Mutating a minibinder against a bacterial DUF5808 domain-containing protein

Target sequence: MRKRCTLRGLARWLVWGLIGAAVYDQLRRPPQERTWTGRIGPIPYDFRPPSLERMRASFWNPEDARLFTPMPWGIGWTVNLAVLGEQLRTALERLRTRVRRAASRG

Starting binder sequence: DEAAAAIARYIARQLAQQAAWLRIFARRGEDPEEARELLRPVIRIARAFFRVYRELNGDGDDELEEEFERYERFFRRLQQ

Computed backbone of the complex, before any changes:
Amino acid sequence: MRKRCTLRGLARWLVWGLIGAAVYDQLRRPPQERTWTGRIGPIPYDFRPPSLERMRASFWNPEDARLFTPMPWGIGWTVNLAVLGEQLRTALERLRTRVRRAASRG
Amino acid sequence: DEAAAAIARYIARQLAQQAAWLRIFARRGEDPEEARELLRPVIRIARAFFRVYRELNGDGDDELEEEFERYERFFRRLQQ
Repeated sequence: MRKRCTLRGLARWLVWGLIGAAVYDQLRRPPQERTWTGRIGPIPYDFRPPSLERMRASFWNPEDARLFTPMPWGIGWTVNLAVLGEQLRTALERLRTRVRRAASRG
Repeated sequence: DEAAAAIARYIARQLAQQAAWLRIFARRGEDPEEARELLRPVIRIARAFFRVYRELNGDGDDELEEEFERYERFFRRLQQ
């Protein structure tokens, strides 16, 4: 039996609280002003219907140096493929160089 | 270390979610060709990520390795 669920339980309560806060933040507004996007402190949220345009902008944003960008739908951040891809390319180059040195042992 | 593993799991989860959403748009969206174009780099980057992680960190504990294997099978199926 695992009693360490307290930390996971707390995290789940935080997630549900964030969802409730975001919904409340929108419902307390006049219907015409409900964008269904915003922030809860530093945490971004976006509950608009998912669109491919927003997914492209968030998933692949070469103009943004951050590895984690605001989710196009949901609360929090997703991974920016442009940044991750660059980091992986660099890592693969270093690995390839290391393999070449090992193989060419002088 | 635990922090590196936690970050890696988060990244893997996000990549899988991106792929799942893009697959939905590729099957039922208004612009399925654009969704498939974006899905391809997601799959390519995800497979590269798992390769790099294992090369730099070696095999982690059994739970992490099994979780990554499930993600790799998921992405392989998406490539057809």

The site on this DUF5808 domain-containing protein includes helical residues such as L52, R56, F59, L81 and L88, strand residues F68 and W77 to V79, and loop residues such as P50 and W60. The 80-residue binder meets it with helices 1 and 2. All structures and changes in binding here are computed, not measured. Every mutation is in the binder, and each mutant is built from and compared with the working design, the best so far.

1. Could Y10V/L15W/A48M weaken the interaction with the target? Result: Yes, a large loss is predicted. In helix 1 of the starting binder, Y10 rests on target F68 and hydrogen-bonds to the W77 backbone, while L15 meets target L84. The mutant cannot be placed reliably, so neither these changes nor the larger side chain at 48 can be singled out.

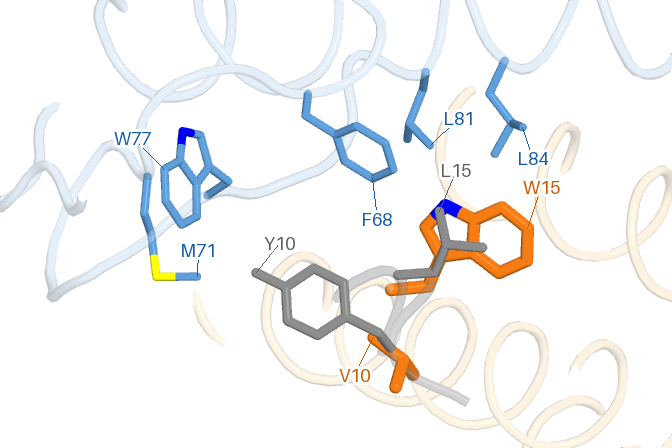
L15W and Y10V near target F68, W77 and L84, with old side chains gray, new ones orange and target residues blue. Throughout, dashed lines are the polar contacts of just the one model drawn; only those that persist from model to model count as bonds in the text.

2. Is A48L/Q79A expected to keep, gain or lose binding? Result: It is likely to gain binding. A48, in helix 2, only grazes target L88, whereas leucine reaches far enough to sit against it. Position 79, in helix 3, makes no lasting target contact either way, so added hydrophobic contact at 48 is the likelier cause. Both mutations enter the working design.

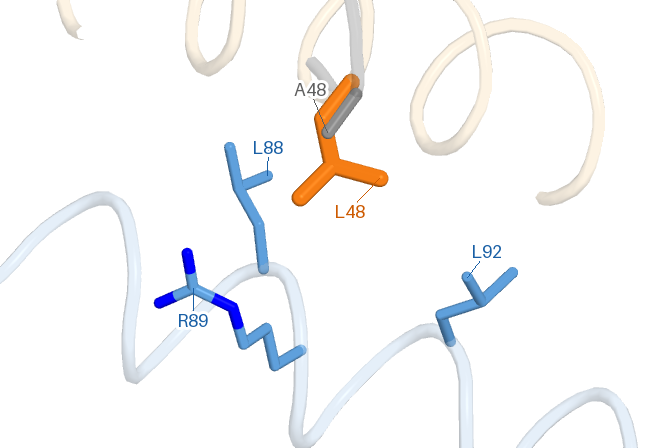
A48L beside target L88, R89 and L92.

3. Is binding better after R51Q/E55M, or not? Result: Not better; it is predicted to stay about the same. In helix 2, glutamine removes a positive charge near target R96, and methionine turns a light touch on target L92 and L95 into closer contact. Both look chemically favorable, so the contacts leave the outcome unexplained. The mutant is set aside.

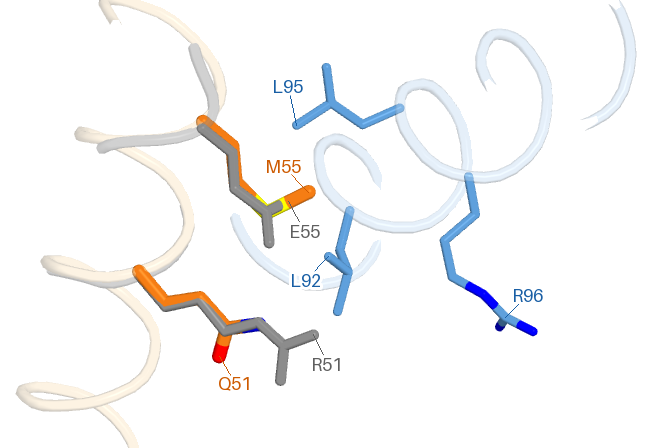
E55M and R51Q near target L92, L95 and R96.

4. Is Y10F/I45Y worth pursuing for binding? Result: Not for binding, which is predicted to change little. F10 lacks the hydroxyl for the bond to target W77 but lies against both F68 and W77. In helix 2, Y45 keeps target L81 and G85 and trades L84 for W60. Gains and losses may balance, and the working design stands.

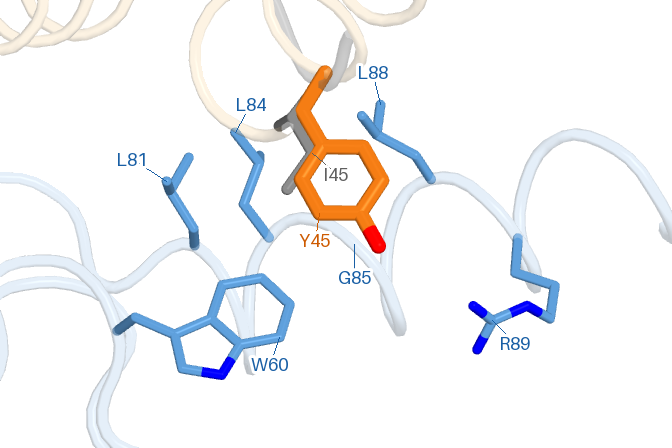
I45Y among target W60, L81, L84 and G85.

5. Could F25L/I45F/E55L weaken the interaction? Result: Yes, it likely weakens it greatly. F25, in helix 1, covers target P50, S51, L52 and M55, and leucine offers less surface for that patch. The mutant also puts a ring where I45 meets target L81, L84 and G85, and removes the charge at 55. With no dependable model of the complex, the cause stays open.

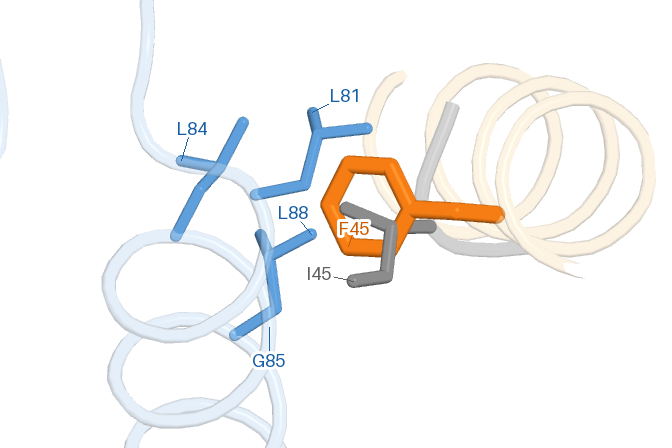
I45F beside target L81, L84, G85 and L88.

6. Should L15E/F25N keep, gain or lose binding? Result: It is likely to lose much of its binding. Two hydrophobic side chains, facing target L84 and the patch around L52, become charged or polar. Burying such groups without partners is costly, a plausible explanation, although the mutant's position is too uncertain to confirm it.

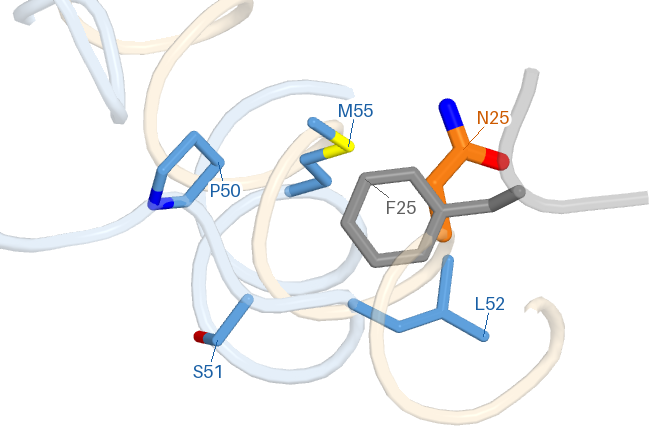
F25N, overlaid on the earlier design's pose, with target P50, S51, L52 and M55.

7. Does E34N/F49M improve binding, or not? Result: It does not; predicted binding is worse. E34, in helix 2, leans on target L52 and forms a salt bridge with target R56. Shorter, neutral asparagine loses the bridge and only brushes both residues. M49 still meets target L88, but without phenylalanine's broad ring. Either mutation could contribute.

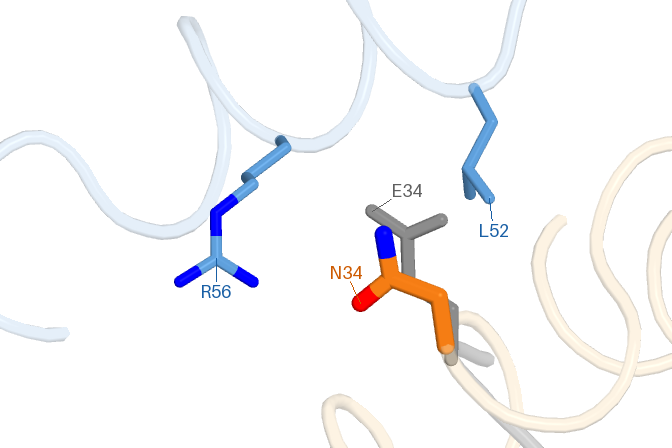
E34N beside target L52 and R56.

8. Is Y10H/E37Q/F49Q a mutant to pursue for binding? Result: No, it is predicted to bind far worse. H10 stays on target F68 but loses the bond to the W77 backbone. Q37 gives up a faint contact with target R56, and Q49 sets a polar amide against target L88. That mismatch may add to the cost at position 10.

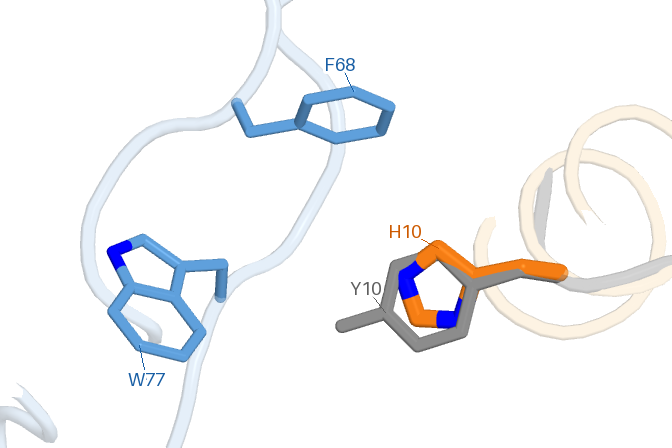
Y10H beside target F68 and W77.

9. Might E37R/F49M weaken the interaction? Result: Yes, it likely does. R37, in helix 2, makes no lasting target contact, where glutamate just reached target R56. M49 again meets target L88. Both mutants containing F49M fall back, suggesting that a flexible chain serves less well than the ring, though each also removes an acid near R56.

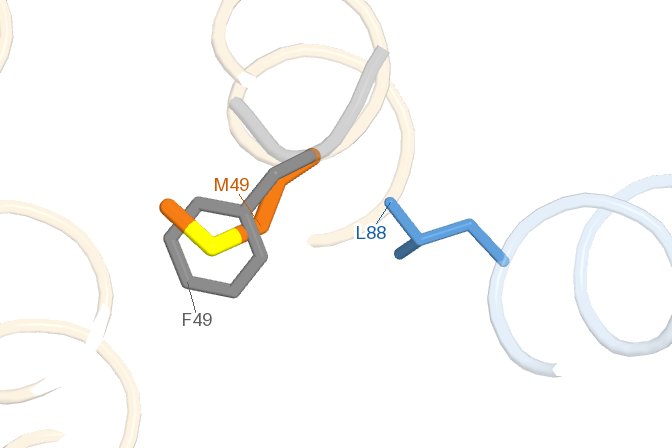
F49M against target L88.

10. Is F25L/A35G/I45V expected to keep, gain or lose binding? Result: It is likely to lose binding. All three side chains shrink: L25 lets go of target P50 and S51, G35 scarcely reaches target L52, and V45 keeps L84 but loses L81 and G85. Helix 1 contacts also rearrange. Thinner hydrophobic coverage is a reasonable explanation, and glycine may loosen helix 2.

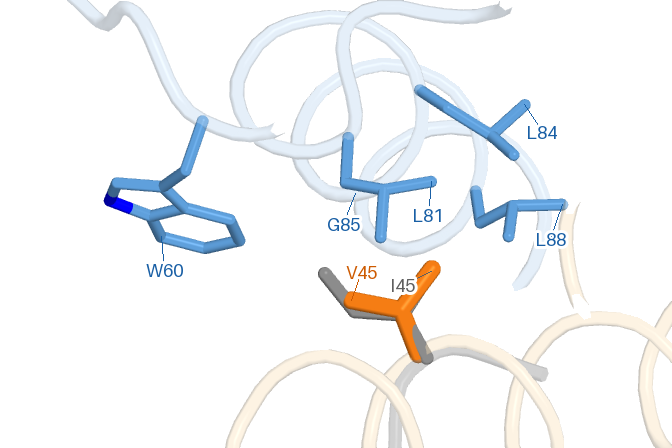
I45V near target L81, L84 and G85.

11. Is binding better after Q18M/E34R, or not? Result: No, it is predicted to be much worse. Q18, in helix 1, rests on target F59 and hydrogen-bonds to T78 and the V79 backbone. Methionine touches F59, V79 and L81 but makes neither bond. R34 replaces the salt bridge with a positive charge beside target R56. Both changes probably hurt.

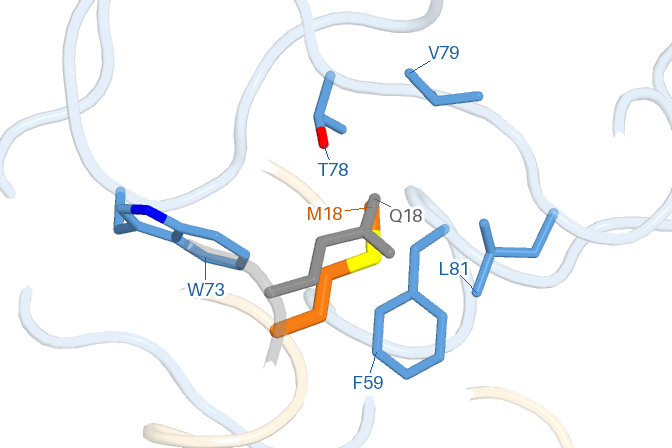
Q18M among target F59, T78, V79 and L81.

12. Is Y10I/L38V worth pursuing for binding? Result: No, far weaker binding is expected. I10 loses steady contact with the target, giving up both F68 and the W77 backbone bond. In helix 2, V38 hardly reaches target R56, which leucine lay against. These shorter, branched side chains seem unable to span the gap, and they also suit helices less well.

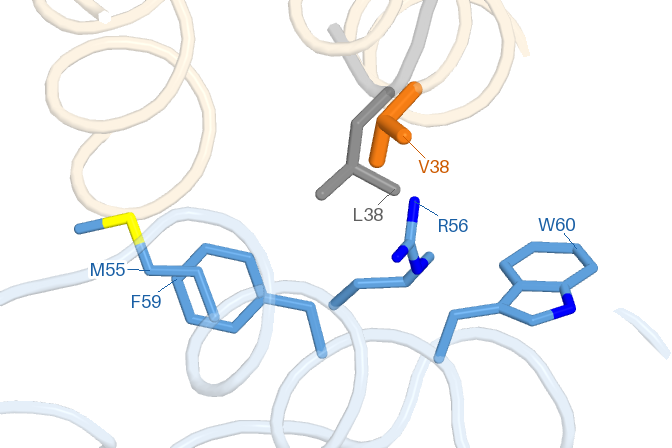
L38V near target M55, R56, F59 and W60.

13. Could Q18M/E34T weaken the interaction? Result: Yes, a severe weakening is predicted. No trustworthy pose emerges, but methionine cannot reproduce the hydrogen bonds of Q18, and threonine cannot form a salt bridge with target R56. Since this mutant introduces no positive charge, repulsion alone seems unlikely to explain the losses from changing this pair.

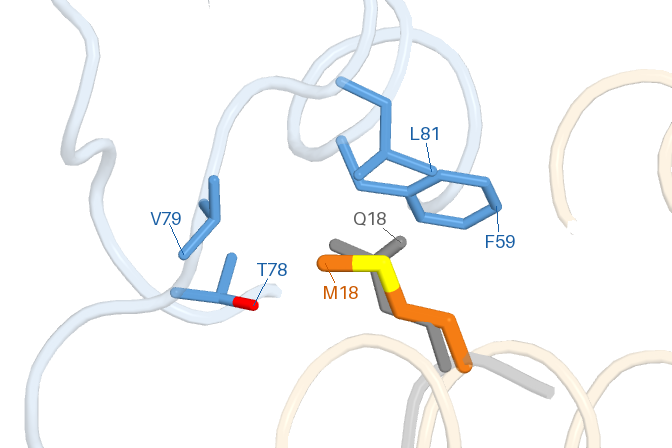
Q18M beside target F59, T78, V79 and L81.

14. Should Y10F/F25M keep, gain or lose binding? Result: It is likely to lose binding. F10 retains only target F68, while M25 holds target L52 and M55 but misses P50 and S51. Binder W21 also leaves P50. Y10F was tolerated alongside I45Y, which casts suspicion on the missing ring at 25, unless Y45 was compensating there.

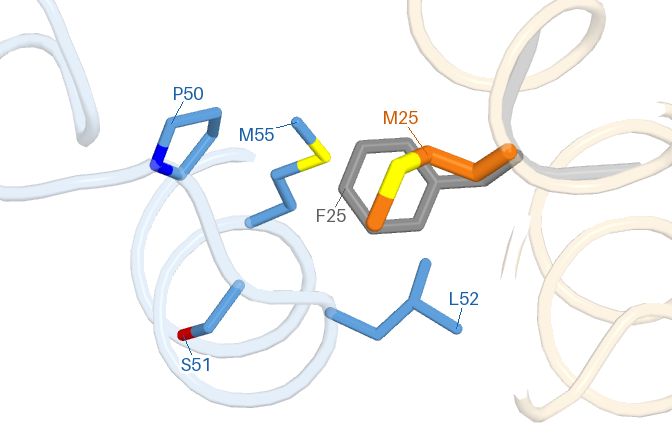
F25M beside target P50, S51, L52 and M55.

15. Does Q18H/F49I improve binding, or not? Result: It does not; the prediction is far worse. Histidine can hydrogen-bond, but its rigid ring may not meet target T78 and V79 as glutamine does. Isoleucine removes the ring facing target L88. Both explanations are tentative, because the complex cannot be modelled with confidence.

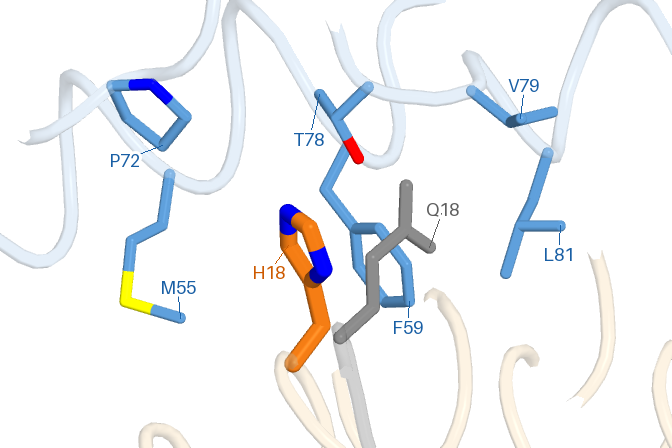
Q18H near target F59, T78, V79 and L81.

16. Is Y10W/Q18W a mutant to pursue for binding? Result: No, it is expected to bind much worse. W10 touches target F68, T78 and V79. W18 spreads over target M55, F59, P72 and W73 and still bonds to T78. Yet the bonds to the W77 and V79 backbone vanish, and binder I11, L15 and F25 lose contacts. The bulky rings may push helix 1 out of its fit.

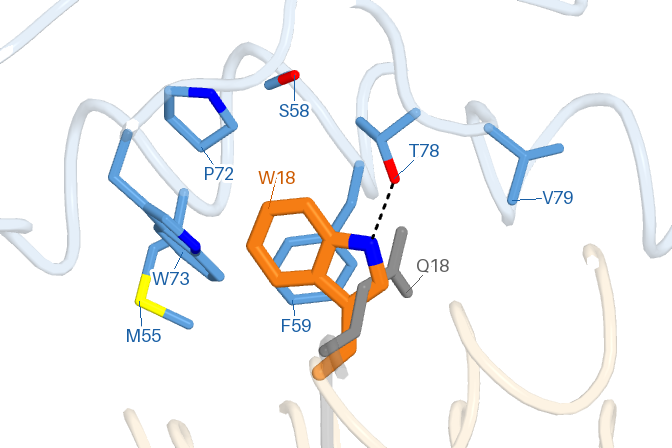
Q18W among target M55, F59, P72, W73 and T78.

17. Might F25W/D31E/P41I weaken the interaction? Result: Unlikely; it should strengthen it. W25 keeps an aromatic face on target P50, L52 and M55. I41 reaches target W60, which proline did not steadily contact, and replacing proline may also stabilize helix 2. Loop residue 31 only skims target L52, before and after. The credit cannot be divided, and all three mutations join the working design.

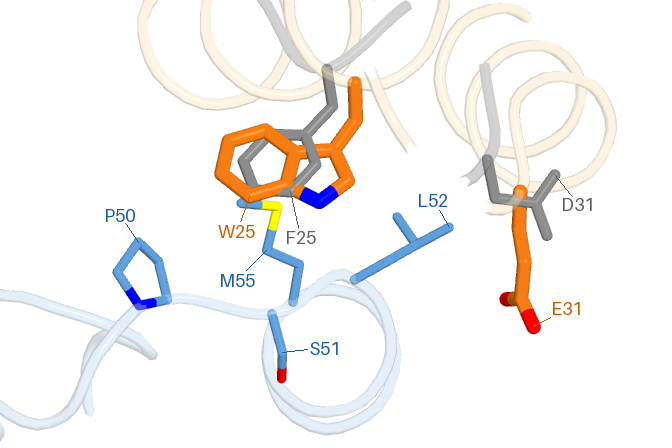
F25W and D31E near target P50, S51, L52 and M55.

18. Is Q14T/Q18N/E37Y expected to keep, gain or lose binding? Result: It is likely to lose binding heavily. Threonine shortens the helix 1 side chain lying along target T78 and V79, and tyrosine replaces an acid near target R56. Asparagine keeps the amide at 18 but is one carbon shorter, perhaps too short for its bonds. The pose is too uncertain to check this.

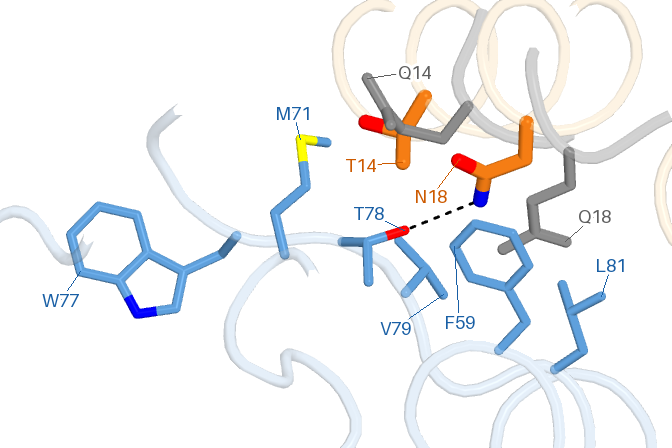
Q18N and Q14T near target F59, T78 and V79.

19. Is binding better after D1S/Q18E, or not? Result: Better, yes, according to the prediction. Glutamate matches glutamine's length, stays on target F59 and keeps the bonds to T78 and the V79 backbone, which its charge may strengthen. Binder W21 trades target P72 for P50 and W73, and binder L38 gains W60. Position 1 has no lasting target contact, so Q18E is the likelier cause, though it is not tested alone. Both mutations are kept.

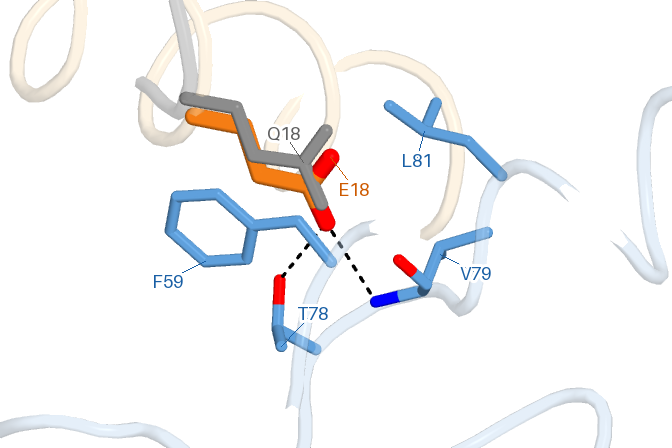
Q18E beside target F59, T78, V79 and L81.

The best design overall carries D1S/Q18E/F25W/D31E/P41I/A48L/Q79A. Its interface is modelled with confidence, and it is predicted to bind far better than the starting binder.

Final binder sequence: SEAAAAIARYIARQLAQEAAWLRIWARRGEEPEEARELLRIVIRIARLFFRVYRELNGDGDDELEEEFERYERFFRRLAQ

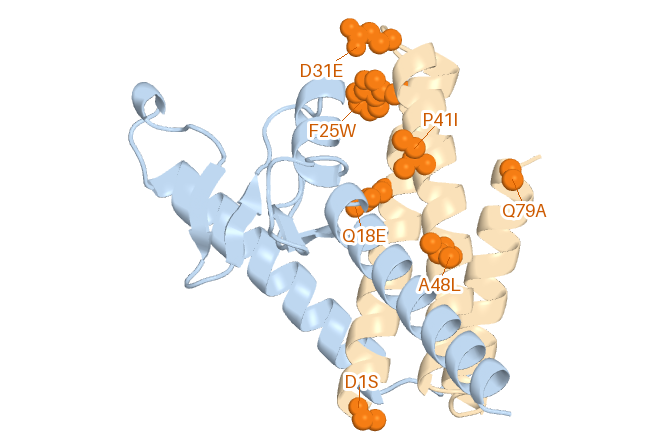
The whole final complex, with the target pale blue, the binder pale orange and side chains that differ from the start as orange spheres.

The predictions favor a broad hydrophobic face with a few well-placed polar groups, although each preference is inferred from combined mutations. On binder helix 1, position 18 suits glutamate or glutamine, which bond to both target T78 and the V79 backbone. Position 10 suits tyrosine against target F68 and W77, with phenylalanine tolerated in one pairing. Position 25 favors a large aromatic ring over target P50, L52 and M55, and the best design retains L15 against target L84.

On binder helix 2, the predictions favor E34 paired with target R56, and hydrophobic side chains long enough to reach their partners: L38 and I41 at target W60, I45 at L81 and L84, and L48 and F49 at L88. Changing 51 and 55 together brings no predicted gain. The changes to avoid are shrinking the hydrophobic contacts or making them polar, removing or reversing the charge at 34, and trading the hydrogen bonds at 18 for extra bulk.